Designing a minibinder against a cyanobacterial DUF5615 domain-containing protein

The target is a DUF5615 domain-containing protein from Cyanobacteriota.

Target sequence: MTIAALYTDEDMSALVATLLRARGLDITTVPEQATLGKTDREQLEFAASTRRRILTHNRVDFERLHLQYMEEDKQHSGIIVVPQKNAYEVAQRIGILVSALTIEEIRNQLLYA

Starting binder, a minibinder of 69 residues: MPRYEVIVLDADSTEPLENAYIVATADAESLDELIERVEREHGVEFETLDGYLIARDDDGNIFVIEEDR

Predicted complex (target, then binder):
Amino acid sequence: MTIAALYTDEDMSALVATLLRARGLDITTVPEQATLGKTDREQLEFAASTRRRILTHNRVDFERLHLQYMEEDKQHSGIIVVPQKNAYEVAQRIGILVSALTIEEIRNQLLYA
Amino acid sequence: MPRYEVIVLDADSTEPLENAYIVATADAESLDELIERVEREHGVEFETLDGYLIARDDDGNIFVIEEDR
């Protein structure tokens, strides 16, 4: 089974990325990709171009971006919104969601972990 | 307040609930003594990953050592 590749925005705790890597997930972050200073739309475009699900705490902005993508008939590899909680809970919620769904089930979706 | 806490993240949660919990603490114990004790008791080996002390057991559980200030 193919495990979803992930991309976190800069507001996500570095510990979340570490915990997901410790589980064996393929995850990268804004600092690691040198994508600091990009808008939320540019971050989603980068995630989509690299076939990665974007992980974010920013529900409102990414809900609007998702609607814009659907109106424009654009595709992305998935948006996962997770509440602002401690890193251990965030990592657990993300891990559960990505283990329960296939890459195709996540593609073009806005999901809540 | 303990100086160190060892937190476990359960890899096999059956529900979307927080499964991180404390399995060890240390007050007067040194970090090296705590590491050795937890490694012995749980059959794990701590390594540094991204600057964190992390171990993984055979079931996929993740152990993290945090220092309280």

The structures and the outcomes here are all computed, not measured, so real binding may differ from what the models predict.

1. Q: The first parent, meaning the best design so far, is the starting binder. Its mutant carries four substitutions: I7T on strand 1, L17E in the loop that follows, R40A on helix 1 and R56V on strand 4. What happens to predicted binding?
A: The mutant is predicted to boost binding strongly, and it becomes the new parent. L17 has no steady contact with the target, whereas E17 forms a salt bridge with the target's R93, although it also sits near the like-charged E89. T7 still packs against the target's Y88, as I7 did. Position 40 touches nothing before or after, and V56 keeps only a slight contact with A22, losing a similar one with R23. Elsewhere, the backbone of the binder's S13 gains a hydrogen bond to Q92. The new salt bridge probably helps, but four substitutions came together, so none can take the credit alone.

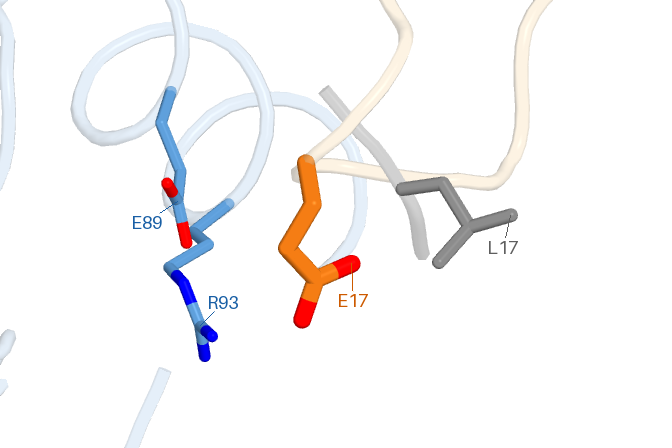
Close-up of L17E, with the old binder laid onto the new pose: old side chain gray, new one orange, target residues E89 and R93 blue. These views use one predicted model apiece and draw its polar contacts as dashes; the text follows the consensus of the predictions, so the two can differ.

2. Q: Two substitutions near the end of strand 1 come next: L9G, which removes a side chain, and A11W, which adds a very large one in the adjoining loop. Does the trade pay?
A: No, this mutant is expected to reduce affinity greatly, and the parent stays. In the parent, L9 packs against the target's L19 and Y88; G9 keeps only a faint contact with Y88. W11 does reach a broad set of target residues, L20, R23, A91, Q92 and G95, where A11 had no steady contact. Losing a greasy side chain beside L19 and Y88 is a likely cost, but the pair was tested together, so W11 may share the blame.

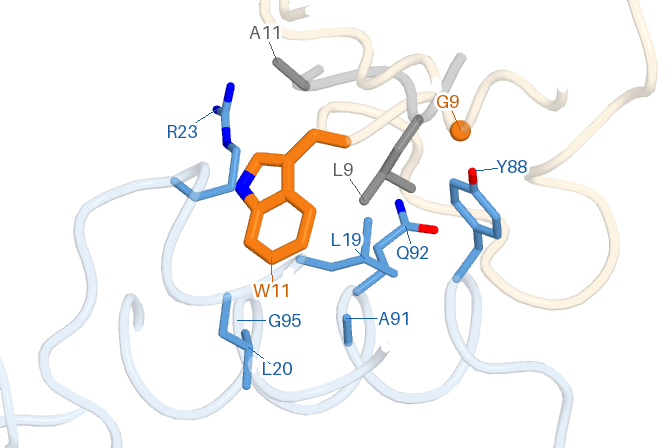
Close-up of L9G and A11W with target residues L19, L20, R23, Y88, A91, Q92 and G95.

3. Q: Position 11 is tried again, this time as A11P, together with Y52F on strand 4, which removes only a hydroxyl group. Is either change felt?
A: The double mutant is predicted to boost binding clearly, and it becomes the parent. Y52 already packs on the target's L15 and T18; F52 keeps both and adds A14. P11 packs on R23, and its backbone hydrogen-bonds to R23 and Q92. A ring without a hydroxyl plausibly suits the mostly nonpolar surface around A14 and L15, though the two substitutions' shares can't be separated.

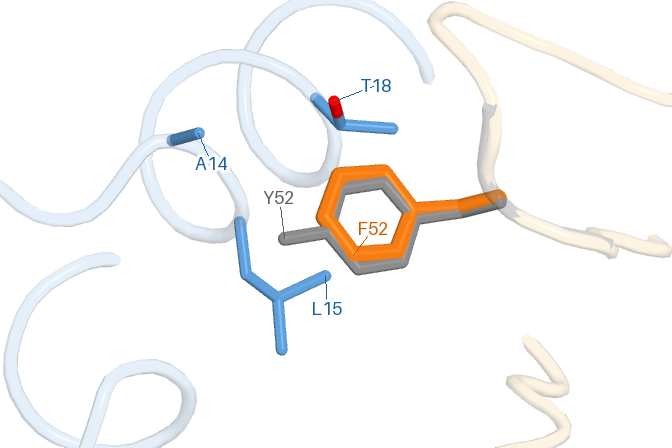
Close-up of Y52F with target residues A14, L15 and T18.

4. Q: E17R reverses the charge at loop position 17, while I62W puts a much larger side chain on strand 5. Can the interface take both?
A: Apparently not: the mutant is expected to reduce affinity by a wide margin, and the parent is kept. The parent's E17 packs on the target's E89 and pairs with R93, while I62 packs on A22 and R23. The model gives no trustworthy placement for the mutant, so its new contacts can't be read. An arginine at 17 would set like charges near R93, a plausible problem, but the size change at 62 is tangled up with it.

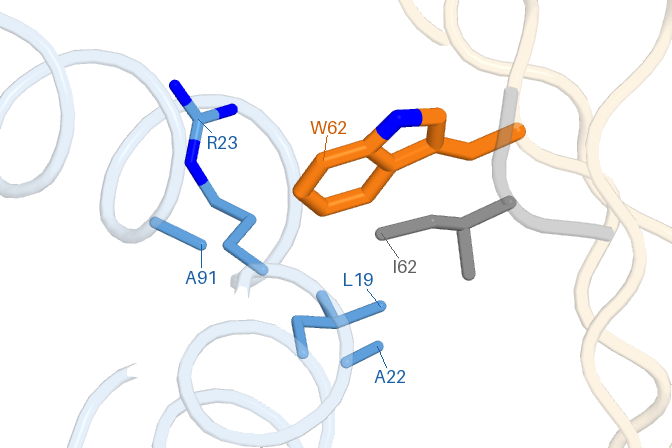
Close-up of I62W with target residues L19, A22, R23 and A91.

5. Q: Four substitutions arrive at once: L9M on strand 1, S13M and E17N in the loop, and F52L on strand 4. Three are fairly modest swaps. Do they add up to much?
A: They do, and for the worse: the mutant is predicted to diminish binding severely, so the parent remains. At stake are L9's packing on the target's L19 and Y88, the backbone hydrogen bond from S13 to Q92, E17's salt bridge with R93, and F52's packing on A14, L15 and T18. The binder's modelled position is too uncertain to say which of these survive. N17 has no charge to offer R93, which may contribute, but nothing here isolates it.

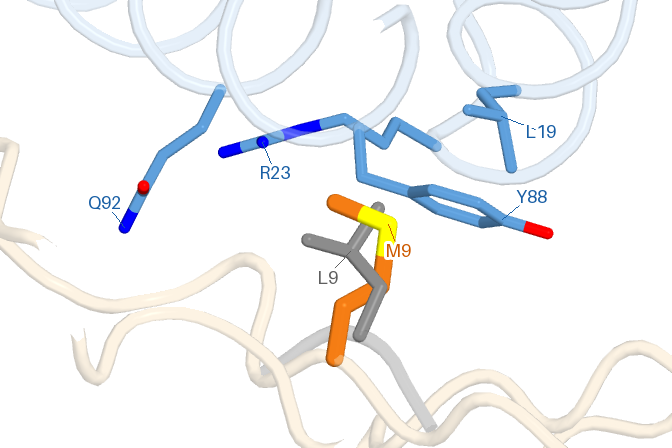
Close-up of L9M with target residues L19, R23, Y88 and Q92.

6. Q: Here D10H, T14V and E17Q alter the loop, and I62E places an acid on strand 5. How does this mutant fare?
A: A large drop in affinity is expected, and the parent carries on. D10 and T14 make only slight contacts in the parent, with the target's Q92 and I96. The heavier contributors are E17, paired with R93, and I62, packed on A22 and R23. One plausible cost is burying a charge against A22, even with R23 nearby. With four substitutions and no reliable pose, that remains a guess.

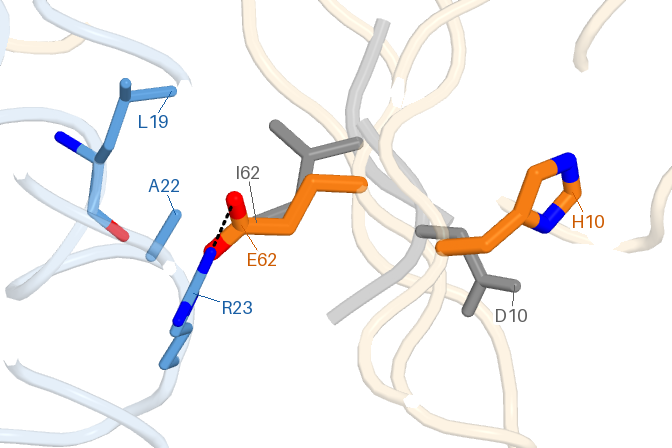
Close-up of D10H and I62E with target residues L19, A22 and R23.

7. Q: E17D keeps the negative charge on a shorter side chain, and I62Y swaps an aliphatic side chain for an aromatic one with a hydroxyl. Is this gentler pair tolerated?
A: It isn't: the mutant is predicted to weaken binding greatly, and the parent holds its place. The contacts at risk are again E17 with the target's E89 and R93, and I62 with A22 and R23, and again the modelled pose is too unsure to show their replacements. Since D17 retains the charge, charge alone can't account for the result. Tyrosine's extra bulk at 62 is one possible reason, but the pairing leaves it unproven.

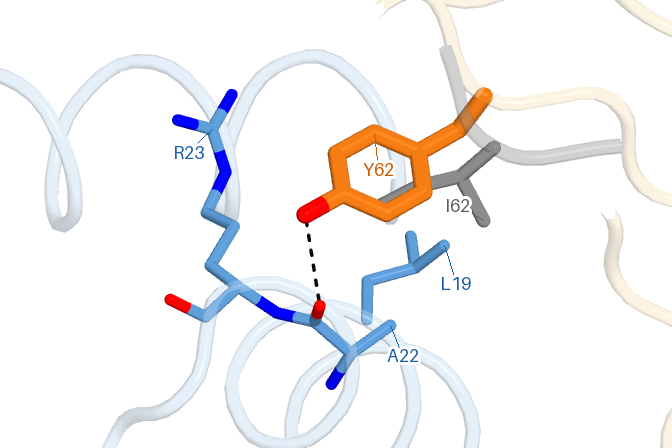
Close-up of I62Y with target residues L19, A22 and R23.

8. Q: R37E is a single substitution on helix 1, away from the target. Does reversing a charge there matter?
A: It is expected to reduce affinity, plainly but not drastically, so the parent stays. Neither R37 nor E37 has a steady contact with the target. The contacts therefore don't explain the result.

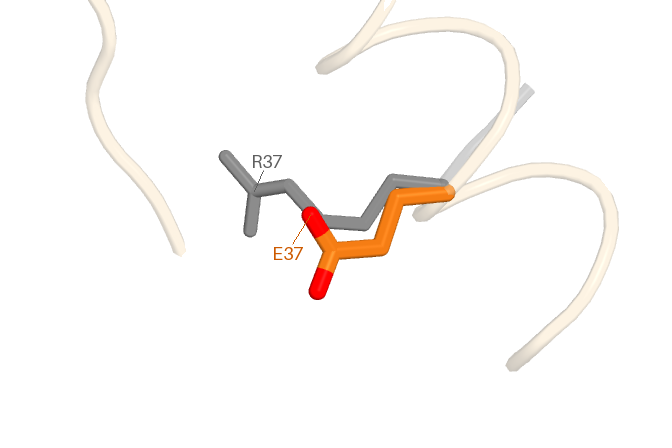
Close-up of R37E, with no target residue close enough to be drawn.

9. Q: L49E, on strand 3, replaces a greasy side chain with a charged one right beside D50. What does the interface make of it?
A: The mutant is predicted to diminish binding clearly, and the parent is retained. L49 packs on the target's T18, while E49 only grazes it. The neighboring D50 also loses its packing on T18 and R21. A charged side chain is probably a poor replacement for a hydrophobic one on this part of the surface.

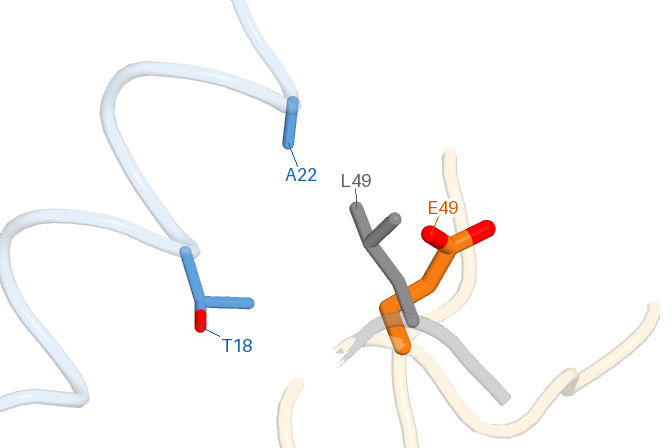
Close-up of L49E with target residues T18 and A22.

10. Q: D12M exchanges an acid for a long, greasy side chain in the loop, and L49M makes a milder change on strand 3. Do the new side chains find partners?
A: They do, yet predicted affinity is about the same, and the parent is not replaced. M12 packs on the target's R23, L25 and G95, where D12 had just a slight contact with Q92. M49 packs on T18 and A22. In exchange, P11 loses its backbone hydrogen bonds to R23 and Q92, and P16 loses its packing on R93. Gains and losses seem to offset each other.

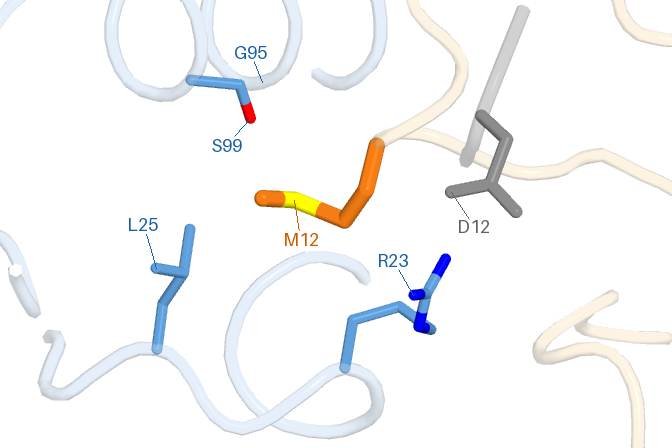
Close-up of D12M, with the old binder laid onto the new pose and target residues R23, L25, G95 and S99.

11. Q: A20G removes a single methyl group at the start of strand 2, where A20 touches the target. Is so small a change noticeable?
A: Yes: the mutant is expected to enhance affinity clearly, and it becomes the parent. A20 packs on the target's Y88, and G20 hardly meets it. The binder's N19 packs on Y88 instead, giving up its side chain's hydrogen bond to the backbone of Y88. P11 also loses its backbone hydrogen bond to R23. Less bulk at 20 may let N19 settle against the tyrosine ring, although the lost hydrogen bonds make this only a partial explanation.

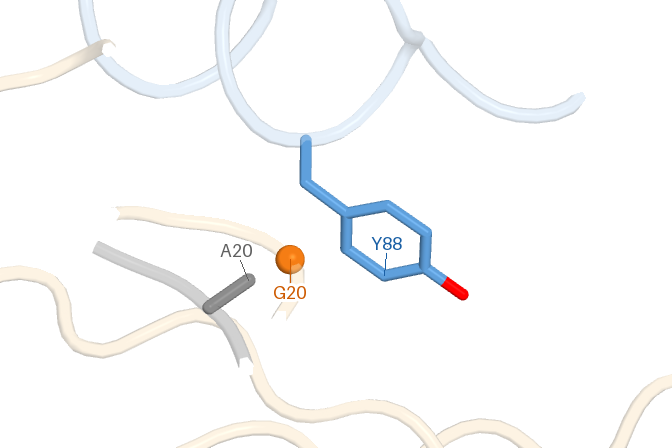
Close-up of A20G with target residue Y88.

12. Q: D50P swaps a charged loop residue for a rigid, uncharged one, and I54M alters a strand 4 side chain facing the target. Can the design absorb them?
A: No, a steep loss of affinity is predicted, and the parent stands. D50 hydrogen-bonds to the target's T18, packs on it, and forms a salt bridge with R21; I54 also packs on T18. Proline can't supply the charge that R21 pairs with, a likely part of the loss. I54M may add to it, and the model offers no dependable pose to settle the matter.

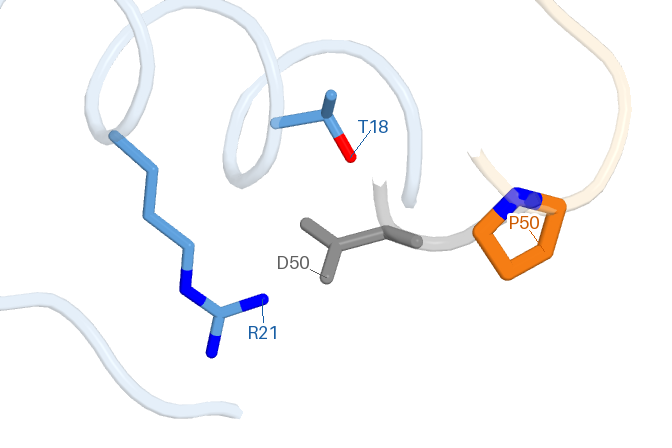
Close-up of D50P, with the mutant laid onto the earlier design's pose and target residues T18 and R21.

13. Q: G20S returns a small side chain to position 20, this time a polar one. Does the interface welcome it?
A: The mutant is predicted to bind less well, by a clear margin, so G20 is kept. S20 packs on the target's Y88, where G20 has only a slight contact. N19 regains its side-chain hydrogen bond to the backbone of Y88 but stops packing on that residue, and P16 loses its contact with I96. As with A20, a side chain here probably crowds N19 away from the tyrosine.

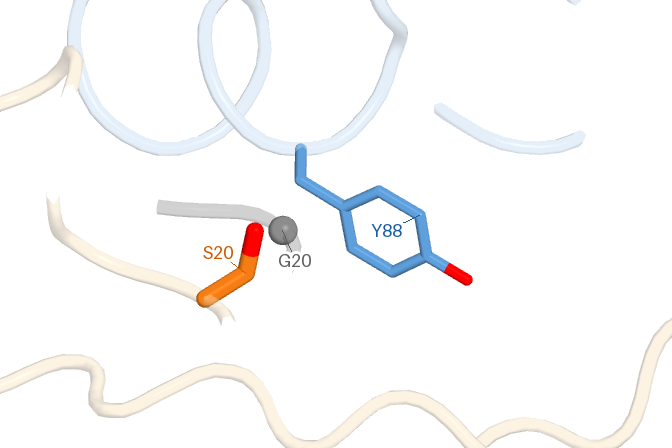
Close-up of G20S with target residue Y88.

14. Q: I54V trims a strand 4 side chain slightly while keeping it greasy and branched. Does the difference show?
A: Hardly: predicted binding is essentially unchanged, and the parent remains. I54 packs on the target's T18, whereas V54 makes only light contact with T18 and A22. The two side chains are so alike in character that a near tie is unsurprising.

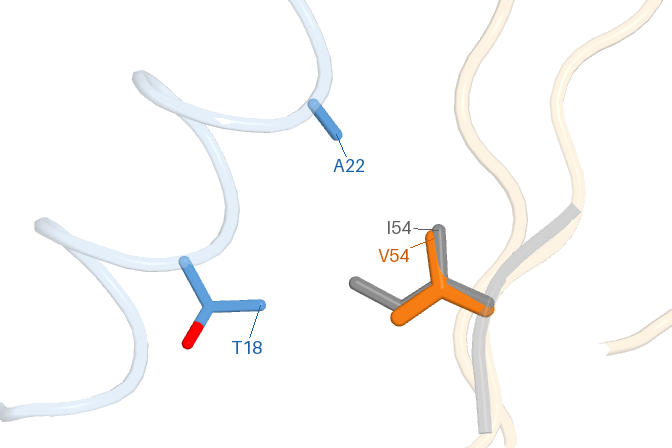
Close-up of I54V with target residues T18 and A22.

15. Q: Four substitutions are combined: T14V in the loop, L49V on strand 3, D50G beside it, and E66R on strand 5. What is the result?
A: Binding is expected to weaken greatly, and the parent is unchanged. D50's hydrogen bond to the target's T18 and salt bridge with R21 are both put at risk, as is E66's hydrogen bond to Y88. L49 packs on T18 and A22, while T14 only brushes I96. Glycine has no side chain to pair with R21, a plausible cost, but the mutant's pose is unreliable and the four effects can't be divided.

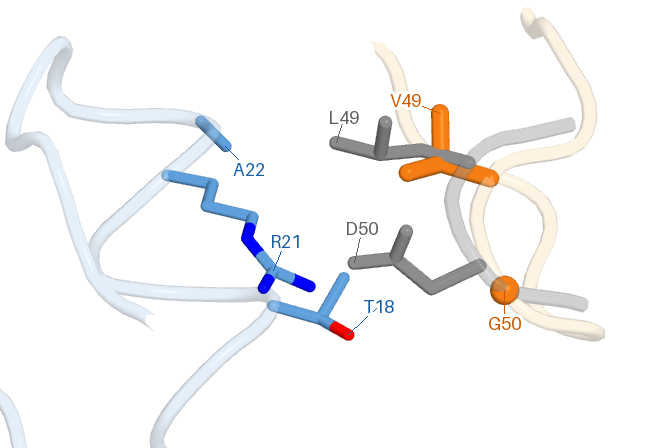
Close-up of L49V and D50G, with the mutant laid onto the earlier design's pose and target residues T18, R21 and A22.

16. Q: P16Y places a large aromatic side chain in the loop, where the compact P16 packs on three target residues. Is bigger better here?
A: Far from it: this single substitution is predicted to diminish binding severely, and the parent stays. Y16 still packs on the target's R93 and I96 but loses Q92, and N19 no longer packs on Y88. The added bulk probably disturbs a close fit, though so few lost contacts hardly account for so large a drop.

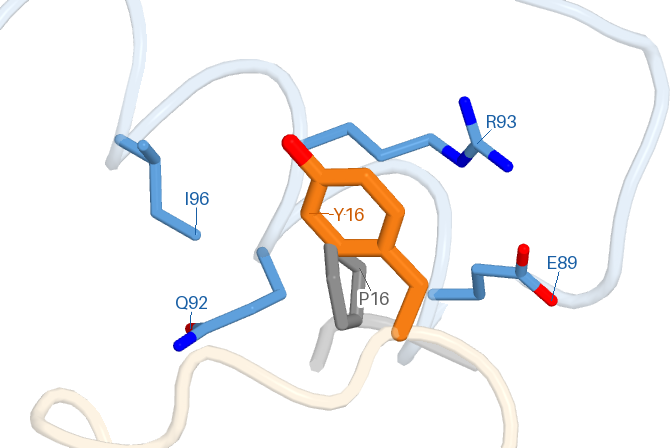
Close-up of P16Y with target residues E89, Q92, R93 and I96.

The best design overall is the A20G mutant, which also carries I7T, L17E, R40A, R56V, A11P and Y52F. It is predicted to bind far better than the starting binder.

Final binder: MPRYEVTVLDPDSTEPEENGYIVATADAESLDELIERVEAEHGVEFETLDGFLIAVDDDGNIFVIEEDR

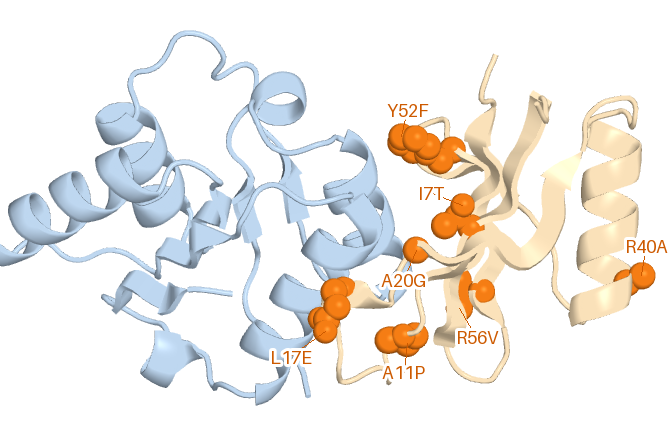
The whole final complex, with the target pale blue, the binder pale orange, and the side chains that differ from the start as orange spheres.

What does this target want from a binder? Around its A14, L15, T18 and A22, the predictions favor greasy side chains: F52, I54 and L49. An acid at 49 is disfavored, while valine at 54 does about as well as isoleucine. Beside them, D50 pairs with the target's R21 and T18, and both mutants lacking that acid fare badly, though always with other changes. I62 belongs against A22 and R23; tryptophan, tyrosine and glutamate there all appear in poor mutants, but never alone.

Around the target's Y88, the predictions favor L9, which also covers L19, along with T7 and V64, while E66 adds a hydrogen bond. Position 20 is best left as glycine, since both alanine and serine are predicted to be weaker. In the loop, compact P16 is clearly preferred to tyrosine, and P11 belongs to a favorable pair. E17 suits the neighborhood of R93, and every replacement tried there came in a losing combination, so its own weight is unsettled. Above all, avoid bulk where the loop fits closely and charge where the surface is greasy, and don't assume that a residue far from the interface, such as R37, is free to change.